Student: A phenylalanine on a helix stands out in this site, flanked by leucine and lysine side chains. The target is an eL8/eL30/eS12/Gadd45 domain-containing ribosomal protein from Peptostreptococcaceae.

Target sequence: MKSSVLTLLGFAAKSGNLVTGEDALVNEIRRNSLRLLIIAQDASDNTKKKLSDKAKSYGVDFYICFSKDEISRAIGKENRAAVGIKNAEFHKRLKELLGGEPYVKDKGI

Starting antibody Fv: VH: EVQLVESGGGVVQPGRSLRLSCAASGFTSSFGLMHWVRQAPGKGLEWVAVILTDVGVAYYADSVKGRFTISRDNSKSTLYLQMNNLRAEDTAVYYCARTDLGSEYDGYSPSVTFDYWGQGTLVTVSS VL: QSVLTQPPSVSAAPGQKVTISCSGSSSIMGYAGVSWYQQLPGTAPKLLIYDNSKRPSGIPDRFSGSKSGTSATLGITGLQTGDEADYYCGTDDNSGDIYVFGGGTKLTVL

Modelled complex:
Amino acid sequence: MKSSVLTLLGFAAKSGNLVTGEDALVNEIRRNSLRLLIIAQDASDNTKKKLSDKAKSYGVDFYICFSKDEISRAIGKENRAAVGIKNAEFHKRLKELLGGEPYVKDKGI
Amino acid sequence: EVQLVESGGGVVQPGRSLRLSCAASGFTSSFGLMHWVRQAPGKGLEWVAVILTDVGVAYYADSVKGRFTISRDNSKSTLYLQMNNLRAEDTAVYYCARTDLGSEYDGYSPSVTFDYWGQGTLVTVSS
Amino acid sequence: QSVLTQPPSVSAAPGQKVTISCSGSSSIMGYAGVSWYQQLPGTAPKLLIYDNSKRPSGIPDRFSGSKSGTSATLGITGLQTGDEADYYCGTDDNSGDIYVFGGGTKLTVL
């Protein structure tokens, strides 16, 4: 089967429970309404730093995982480097699937 | 030993309501997408509705929005479809189906698959 | 009417091979994988192929799938009388419904 995380992101997108777009993500982080952020591994260094620094500052769980292509295909959009979740139950389940600690793929630094 | 068993089908008049149930057993994980898919007599398959069982978020085909409600009771491992304001066009065998989200693969092509199916329950909407 | 087009019927003799096509717009067939379902007479559908070409456990390798552009193909070799069934393709639809099926293809084994 497919990655449960990517399939769940696709369902979140189709059901209107996904935030995408760098400016929209920053706004939701600043409003303390974003619960989870996923940033593609191949996002630009500037994008990764901007979003991760903002998420850290506001206490938002974030992961750097998957490629832009994987995320984009999962949500039916083109060229998407990051996505966010506002819904608490989606957040809880996605965190369980991603294996616990934020930054699981970028944890070394 | 995975099983999905639908019940609650029958003959009803247009404008009436009916509630379908689907009992799920034998799954190693309760996490998944649960669906209703219908098939009018002599016709093809039509997806109707989906719910993510852990979260309770649901999505509906345009043909049933506002009339049908999918829900679940996780303590009973049971899926429901409340069908209101039934029309002749709703006459079909209704299948319960599941997308198993508990397995990991390479993940490069995400899609919904109907990995498990019940045997169906017939709903006939007739004057 | 289905946004995924399949031939209404195909036929071939036992032992032969057959292919069943499934085509749609690039907005439907461009991203998500295609799945194929077999529905034997009087039974519920069963998953045969997912993600364009992968087989679930228990599906023999004489069933195969492929996708090129906006067209997907189910191949069945070594046809048996028990393969006589309706076959449906399906994929995620981002335009209005979460999932769409093709109109179905009746396979007759003569």
């Amino acid at each position: 089967m497919k990655s449960s995380v990517l399939t769940l992101l696709g369902f979140a997108a189709k059901s209107g429970n996904l935030v995408t777009g760098e400016d929209a993500l920053v706004n939701e982080i600043r409003r303390n309404s974003l619960r989870l952020l996923i940033i593609a591994q191949d996002a630009s260094d500037n994008t990764k730093k901007k979003l991760s620094d903002k998420a850290k500052s506001y206490g938002v769980d974030f992961y750097i995982c998957f490629s832009k292509d994987e995320i984009s295909r999962a949500i039916g959009k083109e060229n998407r480097a990051a996505v966010g979740i506002k819904n608490a139950e989606f957040h809880k389940r996605l965190k369980e699937l991603l294996g616990g600690e934020p930054y699981v793929k970028d944890k070394g630094i | 030993e995975v099983q999905l068993v639908e019940s609650g089908g029958g003959v009803v008049q247009p404008g009436r309501s009916l509630r379908l149930s689907c009992a799920a057993s034998g799954f190693t994980s309760s996490f998944g997408l649960m669906h209703w898919v219908r098939q009018a007599p002599g016709k093809g398959l039509e997806w109707v509705a989906v719910i993510l069982t852990d979260v309770g978020v649901a999505y509906y085909a345009d043909s049933v929005k506002g009339r049908f409600t999918i829900s679940r009771d996780n303590s009973k491992s049971t899926l429901y479809l409340q069908m209101n304001n039934l029309r002749a066009e709703d006459t079909a065998v209704y299948y319960c189906a599941r997308t198993d989200l508990g397995s990991e693969y390479d993940g490069y092509s995400p899609s919904v698959t109907f990995d498990y199916w019940g045997q169906g329950t017939l709903v006939t909407v007739s004057s | 009417q289905s946004v995924l087009t399949q031939p209404p019927s195909v036929s071939a003799a036992p032992g032969q091979k057959v292919t069943i096509s499934c085509s749609g717009s690039s907005s439907i067939m461009g991203y998500a994988g295609v799945s194929w379902y077999q529905q034997l007479p009087g039974t519920a559908p069963k998953l045969l192929i997912y993600d364009n070409s992968k087989r679930p456990s228990g599906i023999p390798d004489r069933f195969s799938g492929s996708k090129s552009g906006t067209s997907a193909t189910l191949g069945i070799t070594g046809l048996q009388t028990g393969d006589e069934a309706d076959y449906y393709c399906g994929t995620d639809d981002n335009s209005g419904d979460i999932y769409v099926f093709g109109g179905g293809t009746k396979l007759t084994v003569l």

How should I read the candidates?

Tutor: All structures and effects on binding here come from computation, not experiment. Each candidate is compared with the parent, the best design so far. Numbering runs sequentially along each chain, not by an antibody scheme. Binder residues are marked heavy or light; unmarked ones, like that phenylalanine, Phe11, are the target's.

Student: In CDR-H2, heavy Val50 rests against Phe11, and heavy Val55 against Glu89 and Phe90. What do heavy p.Val50Leu and p.Val55Asn do?

Tutor: Predicted affinity falls sharply, and the parent stays. The antibody cannot be placed reliably, so new contacts are unknown. Leucine may crowd Phe11, or polar asparagine may suit Phe90 poorly.

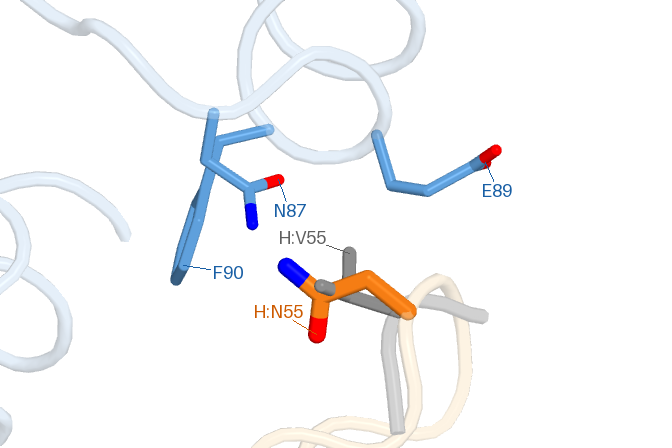
Heavy p.Val55Asn, laid onto the parent's pose near Glu89 and Phe90, with the old side chain gray, the new orange and target residues blue. These views use one predicted model apiece and draw its polar contacts as dashes; the description keeps to bonds found in a majority of the models.

Student: And heavy p.Tyr105Ile, p.Asp106Tyr and p.Tyr108Trp, in CDR-H3? The first position has no stable contact; the others graze Met1 and Glu70, respectively.

Tutor: They are predicted to weaken binding. Heavy Trp108 still only grazes Glu70, and the others make no lasting contact. Such small differences leave the loss unexplained.

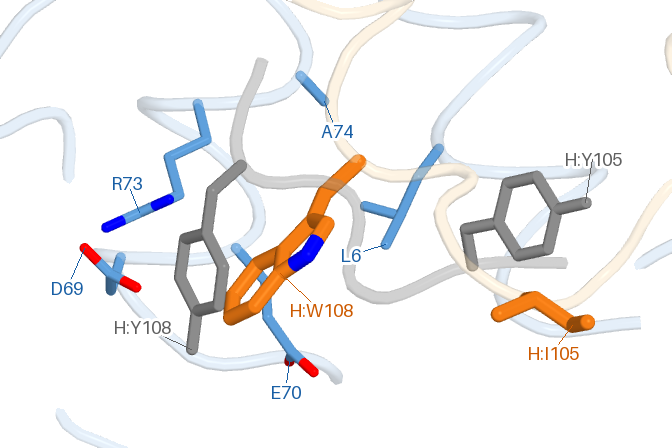
Heavy p.Tyr108Trp and p.Tyr105Ile near Leu6, Glu70 and Arg73, with the parent laid onto the new pose.

Student: Heavy Leu52 nestles among Leu8, Phe11 and Phe90, while heavy Asp100 has no steady partner. What about heavy p.Leu52Asp with p.Asp100Phe?

Tutor: The pair is predicted to diminish binding. Heavy Asp52 keeps only Phe11, heavy Phe100 skims Ser4, and heavy Phe31 loses Arg93. A carboxylate in that greasy patch is the likely cost.

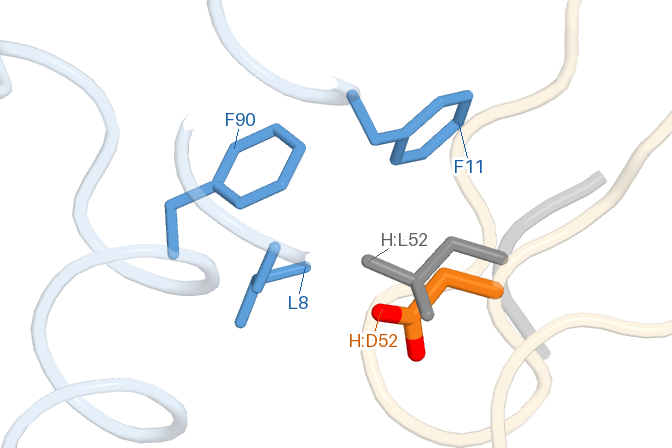
Heavy p.Leu52Asp beside Leu8, Phe11 and Phe90.

Student: Heavy Phe31, in CDR-H1, contacts Leu8, Arg93 and Leu97; heavy Gly102 brushes Ser4; heavy Tyr105 is free. How do heavy p.Phe31Trp, p.Gly102Asp and p.Tyr105Phe fare?

Tutor: Predicted affinity is essentially unchanged, so the parent stands. The pose moves: heavy Trp31 disengages, heavy Asp102 forms a salt bridge with Arg93, and heavy Phe105 brushes Met1. The bridge may offset the lost packing.

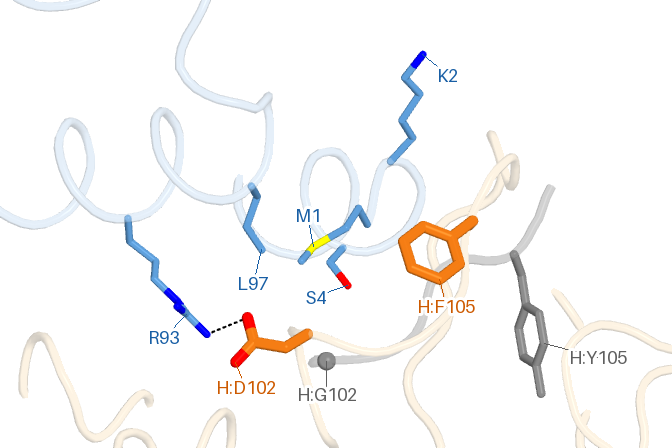
Heavy p.Gly102Asp and p.Tyr105Phe with Met1, Ser4 and Arg93.

Student: What of heavy p.Val112Thr and, in CDR-L3, light p.Ser95Val? Neither old residue has a lasting contact.

Tutor: They are predicted to strengthen binding, and both carry forward. Heavy Thr112 just reaches Thr7, and light Val95 just reaches Lys14. The antibody resettles, letting light Tyr31 hydrogen-bond to the Ala74 backbone, so the benefit may be indirect.

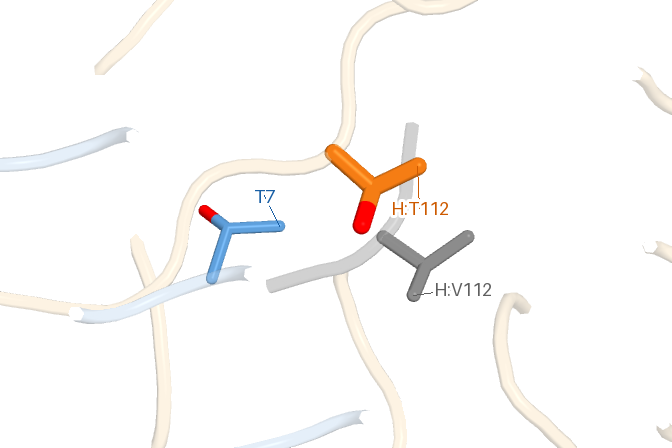
Heavy p.Val112Thr beside Thr7.

Student: Heavy Ala58 skims Phe11, and heavy Tyr59 lies against Lys14. What follows from heavy p.Ala58Leu and p.Tyr59Asp?

Tutor: Predicted affinity falls. Heavy Asp59 loses the target, despite a charge that might suit lysine. In a shifted pose, heavy Leu58 and heavy Leu33 meet Phe11, but heavy Val50, Leu52 and Val57 leave it. The new packing apparently cannot replace the old.

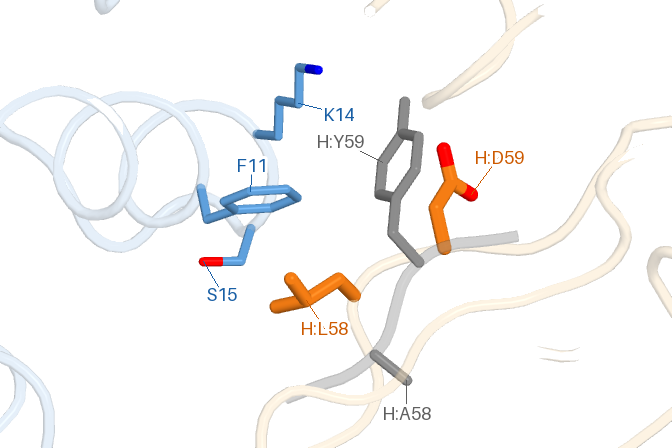
Heavy p.Ala58Leu and p.Tyr59Asp near Phe11, Lys14 and Ser15.

Student: Heavy Tyr108 lightly touches Lys2, Leu6 and Glu70, and light Ile98 leans on Lys14. What about heavy p.Tyr108Asp with light p.Ile98Pro?

Tutor: This candidate is predicted to boost binding and becomes the parent. Heavy Asp108 forms a salt bridge with Lys2, though it sits near like-charged Glu70. Light Pro98 keeps the Lys14 packing and gains a backbone hydrogen bond to it, while light Asp97 loses one. The bridge may help, as may proline's rigidity.

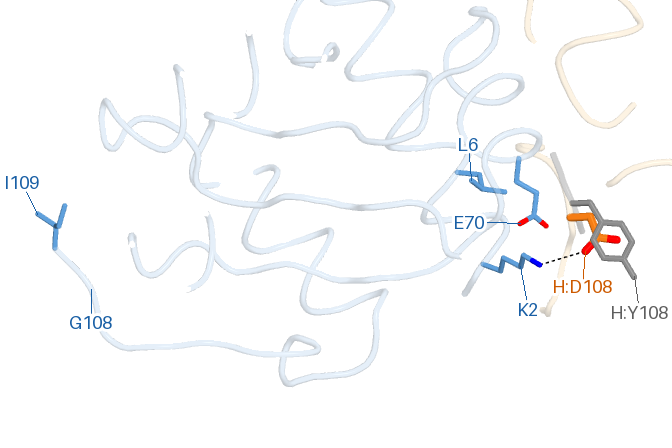
Heavy p.Tyr108Asp with the target's Lys2, Leu6 and Glu70.

Student: Heavy Gly107 grazes Lys2 and Ser3; light Tyr31, in CDR-L1, covers Arg73 and Gly76. What happens with heavy p.Gly107Tyr and light p.Tyr31Gly?

Tutor: They are predicted to weaken binding greatly. The pose changes, heavy Tyr107 finds no partner, and light Gly31 scarcely reaches Arg73. Losing the ring against arginine probably hurts, and the CDR-H3 loop may need glycine's flexibility.

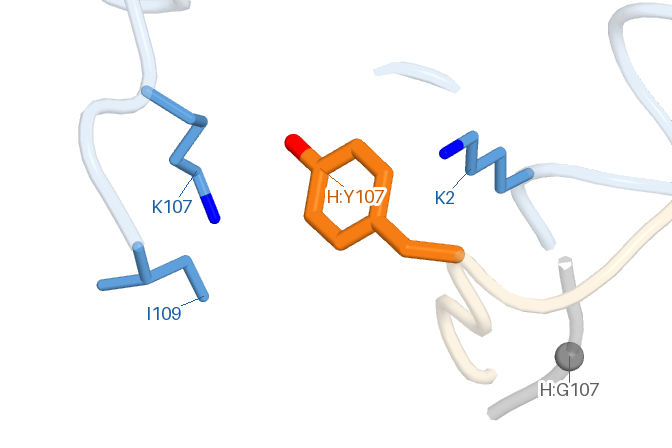
Heavy p.Gly107Tyr near the target's Lys2, Lys107 and Ile109, with the parent laid onto the new pose.

Student: Heavy Val57 contacts Phe11, and the heavy Ser109 backbone hydrogen-bonds to Ser3. What about heavy p.Val57Thr and p.Ser109Thr?

Tutor: Predicted affinity drops. Heavy Thr57 keeps Phe11 and adds Ser15, and light Asn94 bonds to the Arg73 backbone. But heavy Thr109 loses the Ser3 bond and heavy Phe31 leaves Leu8, which may outweigh those gains.

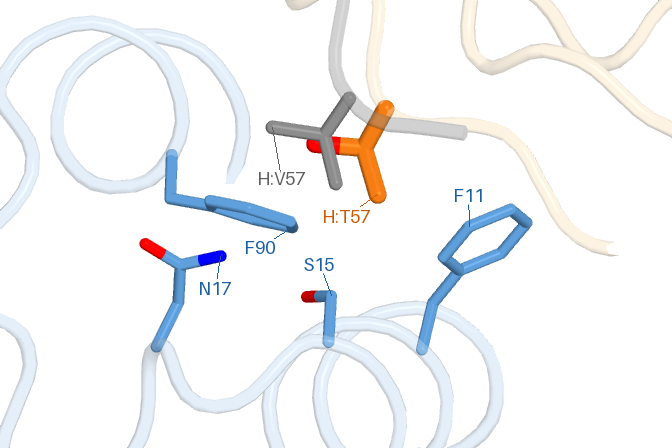
Heavy p.Val57Thr among Phe11, Ser15 and Phe90.

Student: Heavy Ser30 has no stable contact, whereas heavy Pro110 sits against Leu6, Thr7 and Ala74. Do heavy p.Ser30Thr and p.Pro110Gly matter?

Tutor: Predicted affinity holds about level, and neither is kept. Heavy Thr30 stays unengaged, while heavy Gly110 trades packing for backbone hydrogen bonds to Ser3 and Thr7, seemingly an even exchange.

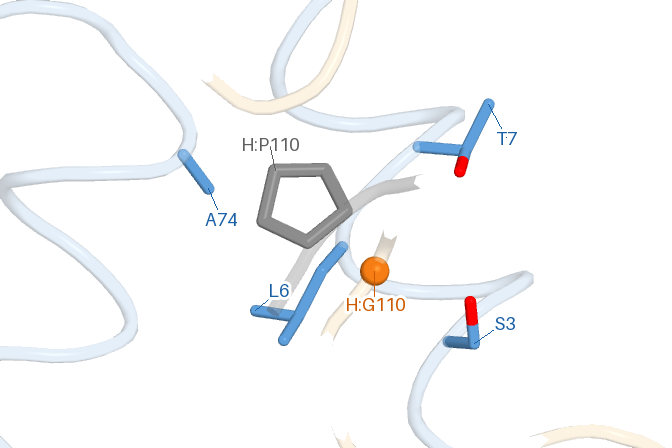
Heavy p.Pro110Gly near Ser3, Leu6, Thr7 and Ala74.

Student: Consider heavy p.Val55Ile with light p.Asp92Phe and p.Asn94Thr. The valine contacts Glu89 and Phe90, the aspartate skims Lys14, and the asparagine rests on Gly76.

Tutor: Predicted affinity rises, making this the parent. Heavy Ile55 additionally reaches Arg93, light Phe92 settles against Phe11, and light Thr94 brushes Lys14, Arg73, Ala74 and Gly76. Heavy Val57 trades Phe11 for Phe90, and heavy Tyr59 bonds to the Ser15 backbone. Fuller hydrophobic cover plausibly helps, though no replacement earns the credit alone.

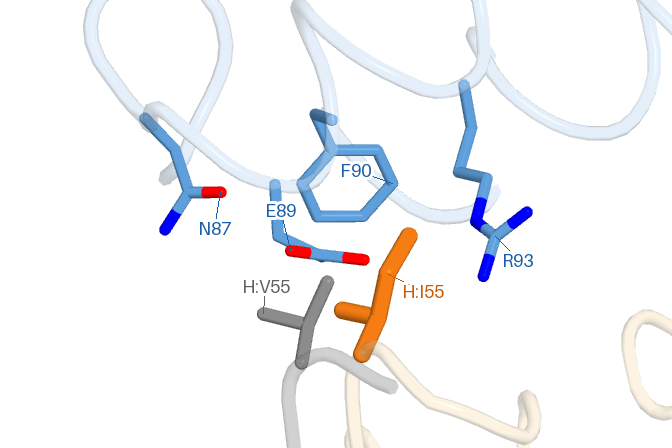
Heavy p.Val55Ile beside Glu89, Phe90 and Arg93.

Student: Heavy Tyr105 grazes Met1. Through their backbones, heavy Ser109 bonds to Ser3, and heavy Ser111 to Ser3 and Thr7. What do heavy p.Tyr105Ile, p.Ser109Thr and p.Ser111Asp bring?

Tutor: They are predicted to diminish binding. Heavy Ile105 loses touch, and heavy Thr109 bonds backbone to backbone with Ser3. Heavy Asp111 lies against Lys2 but gives up its hydrogen bonds, a likely cost.

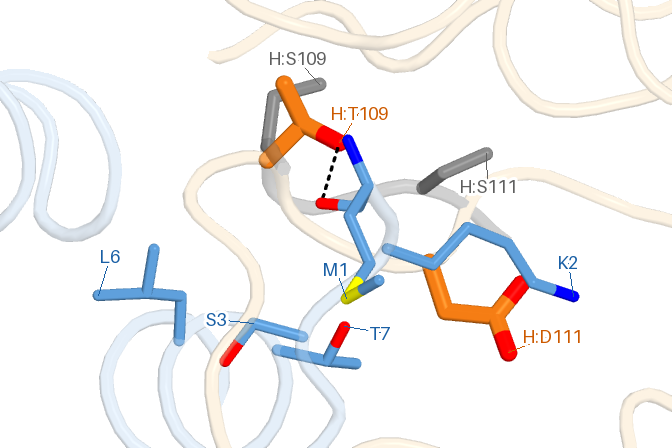
Heavy p.Ser111Asp and p.Ser109Thr near Lys2, Ser3 and Thr7.

Student: And heavy p.Val57Ser with p.Tyr105Ser? The valine now contacts Ser15 and Phe90; the tyrosine grazes Met1.

Tutor: Predicted affinity declines. Heavy Ser57 hardly reaches Phe90, and new backbone bonds, from heavy Ser105 to Met1 and light Thr94 to Lys14, apparently cannot compensate. As with threonine earlier, a hydroxyl may suit this spot poorly.

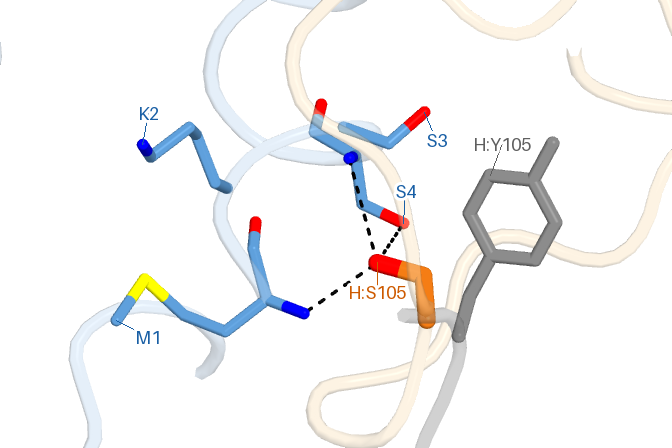
Heavy p.Tyr105Ser near Met1, Lys2 and Ser3.

Student: What about heavy p.Ser109Thr, at the Ser3 hydrogen bond, with heavy p.Thr113Pro, where there is no steady contact?

Tutor: Predicted affinity falls steeply. The pose shifts; heavy Thr109 merely brushes Ser3 and Ser4, and heavy Pro113 stays unengaged. Heavy Leu101 takes over heavy Gly102's bond to Ser4, heavy Gly107 loses Ser3, and heavy Pro110 leaves Leu6. The new proline may distort the loop from its base.

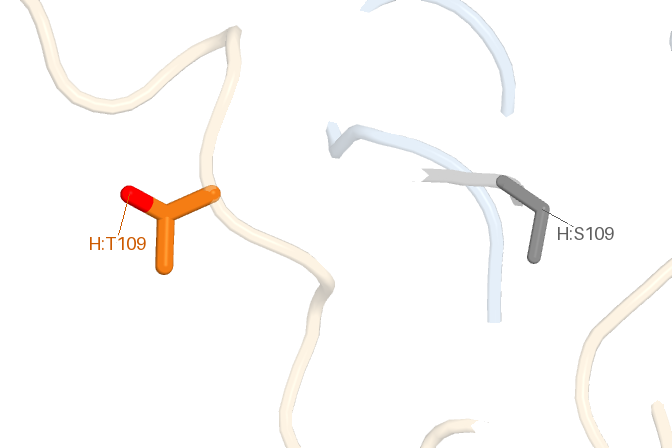
Heavy p.Ser109Thr, with the parent laid onto the new pose and no target residue close enough to draw.

Student: Heavy Ser30 is free, while heavy Gly107 and Ser109 both bond to Ser3. How do heavy p.Ser30Asp, p.Gly107Ser and p.Ser109Thr compare?

Tutor: They are predicted to weaken binding severely. Heavy Asp30 finds nothing and heavy Thr109 keeps its bond, but heavy Ser107 only skims Lys2 and Ser3, and heavy Asp54 loses its packing against Arg93. Again, the loop may need that glycine.

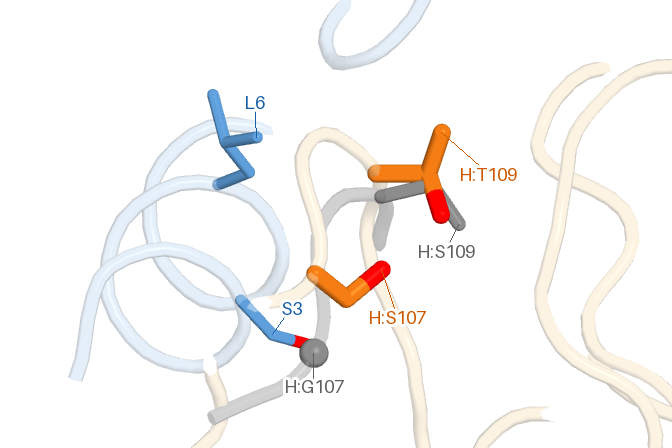
Heavy p.Ser109Thr and p.Gly107Ser beside Ser3 and Leu6.

Student: Heavy Ile55 spans Glu89, Phe90 and Arg93, and heavy Asp100 brushes Ser4. What about heavy p.Ile55Leu and p.Asp100Leu?

Tutor: The pair is predicted to diminish binding greatly. Heavy Leu55 loses Phe90, and heavy Leu100 has no lasting contact. Light Thr94 gains a Lys14 bond, but heavy Asp54's packing against Arg93 disappears, as do heavy Tyr59's bond to Ser15 and heavy Gly107's to Ser3. Leucine's branching may fit poorly, or the aspartate may support CDR-H3.

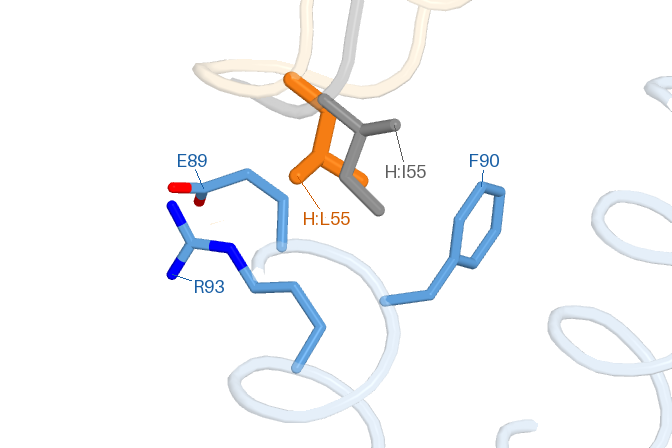
Heavy p.Ile55Leu near Glu89, Phe90 and Arg93.

Student: Which design is best overall?

Tutor: The current parent, carrying heavy p.Val55Ile, p.Tyr108Asp and p.Val112Thr, and light p.Asp92Phe, p.Asn94Thr, p.Ser95Val and p.Ile98Pro. Its predicted affinity is far above the start's, with a confidently modelled interface.

Final sequence: VH: EVQLVESGGGVVQPGRSLRLSCAASGFTSSFGLMHWVRQAPGKGLEWVAVILTDIGVAYYADSVKGRFTISRDNSKSTLYLQMNNLRAEDTAVYYCARTDLGSEYDGDSPSTTFDYWGQGTLVTVSS VL: QSVLTQPPSVSAAPGQKVTISCSGSSSIMGYAGVSWYQQLPGTAPKLLIYDNSKRPSGIPDRFSGSKSGTSATLGITGLQTGDEADYYCGTFDTVGDPYVFGGGTKLTVL

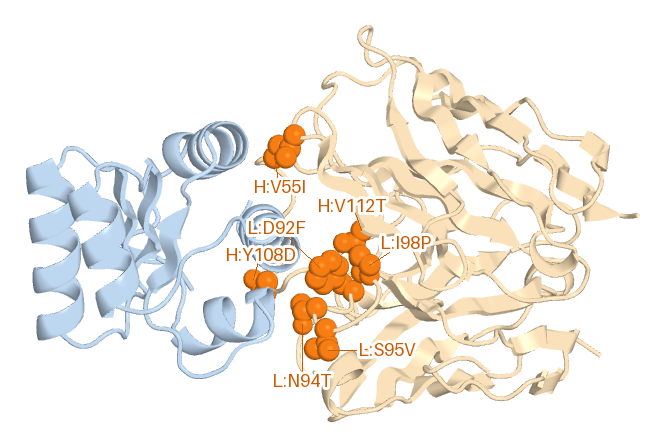
The final complex, target pale blue and binder pale orange, with side chains that differ from the start as orange spheres.

Student: What does this target want from a binder?

Tutor: The predictions favor hydrophobic cover over Leu8, Phe11 and Phe90, from heavy Phe31, Leu33, Val50, Leu52 and Val57 and light Phe92, with a beta-branched side chain at heavy 55. Around it, they favor tyrosines at heavy 59 and light 31, against Lys14 and Arg73, and aspartates at heavy 54 and 108, near Arg93 and Lys2, although the Lys2 bridge is not evident in the final model. The target's N-terminus suits backbone hydrogen bonds from small residues: heavy Gly102, Gly107, Ser109 and Ser111.

Replacements always came in groups, so individual blame is tentative. Still, the predictions argue against polar residues at heavy 52, 55 and 57, removing those tyrosines, enlarging heavy 107, 109 or 111, hydrophobic residues at heavy 100, and proline at heavy 113.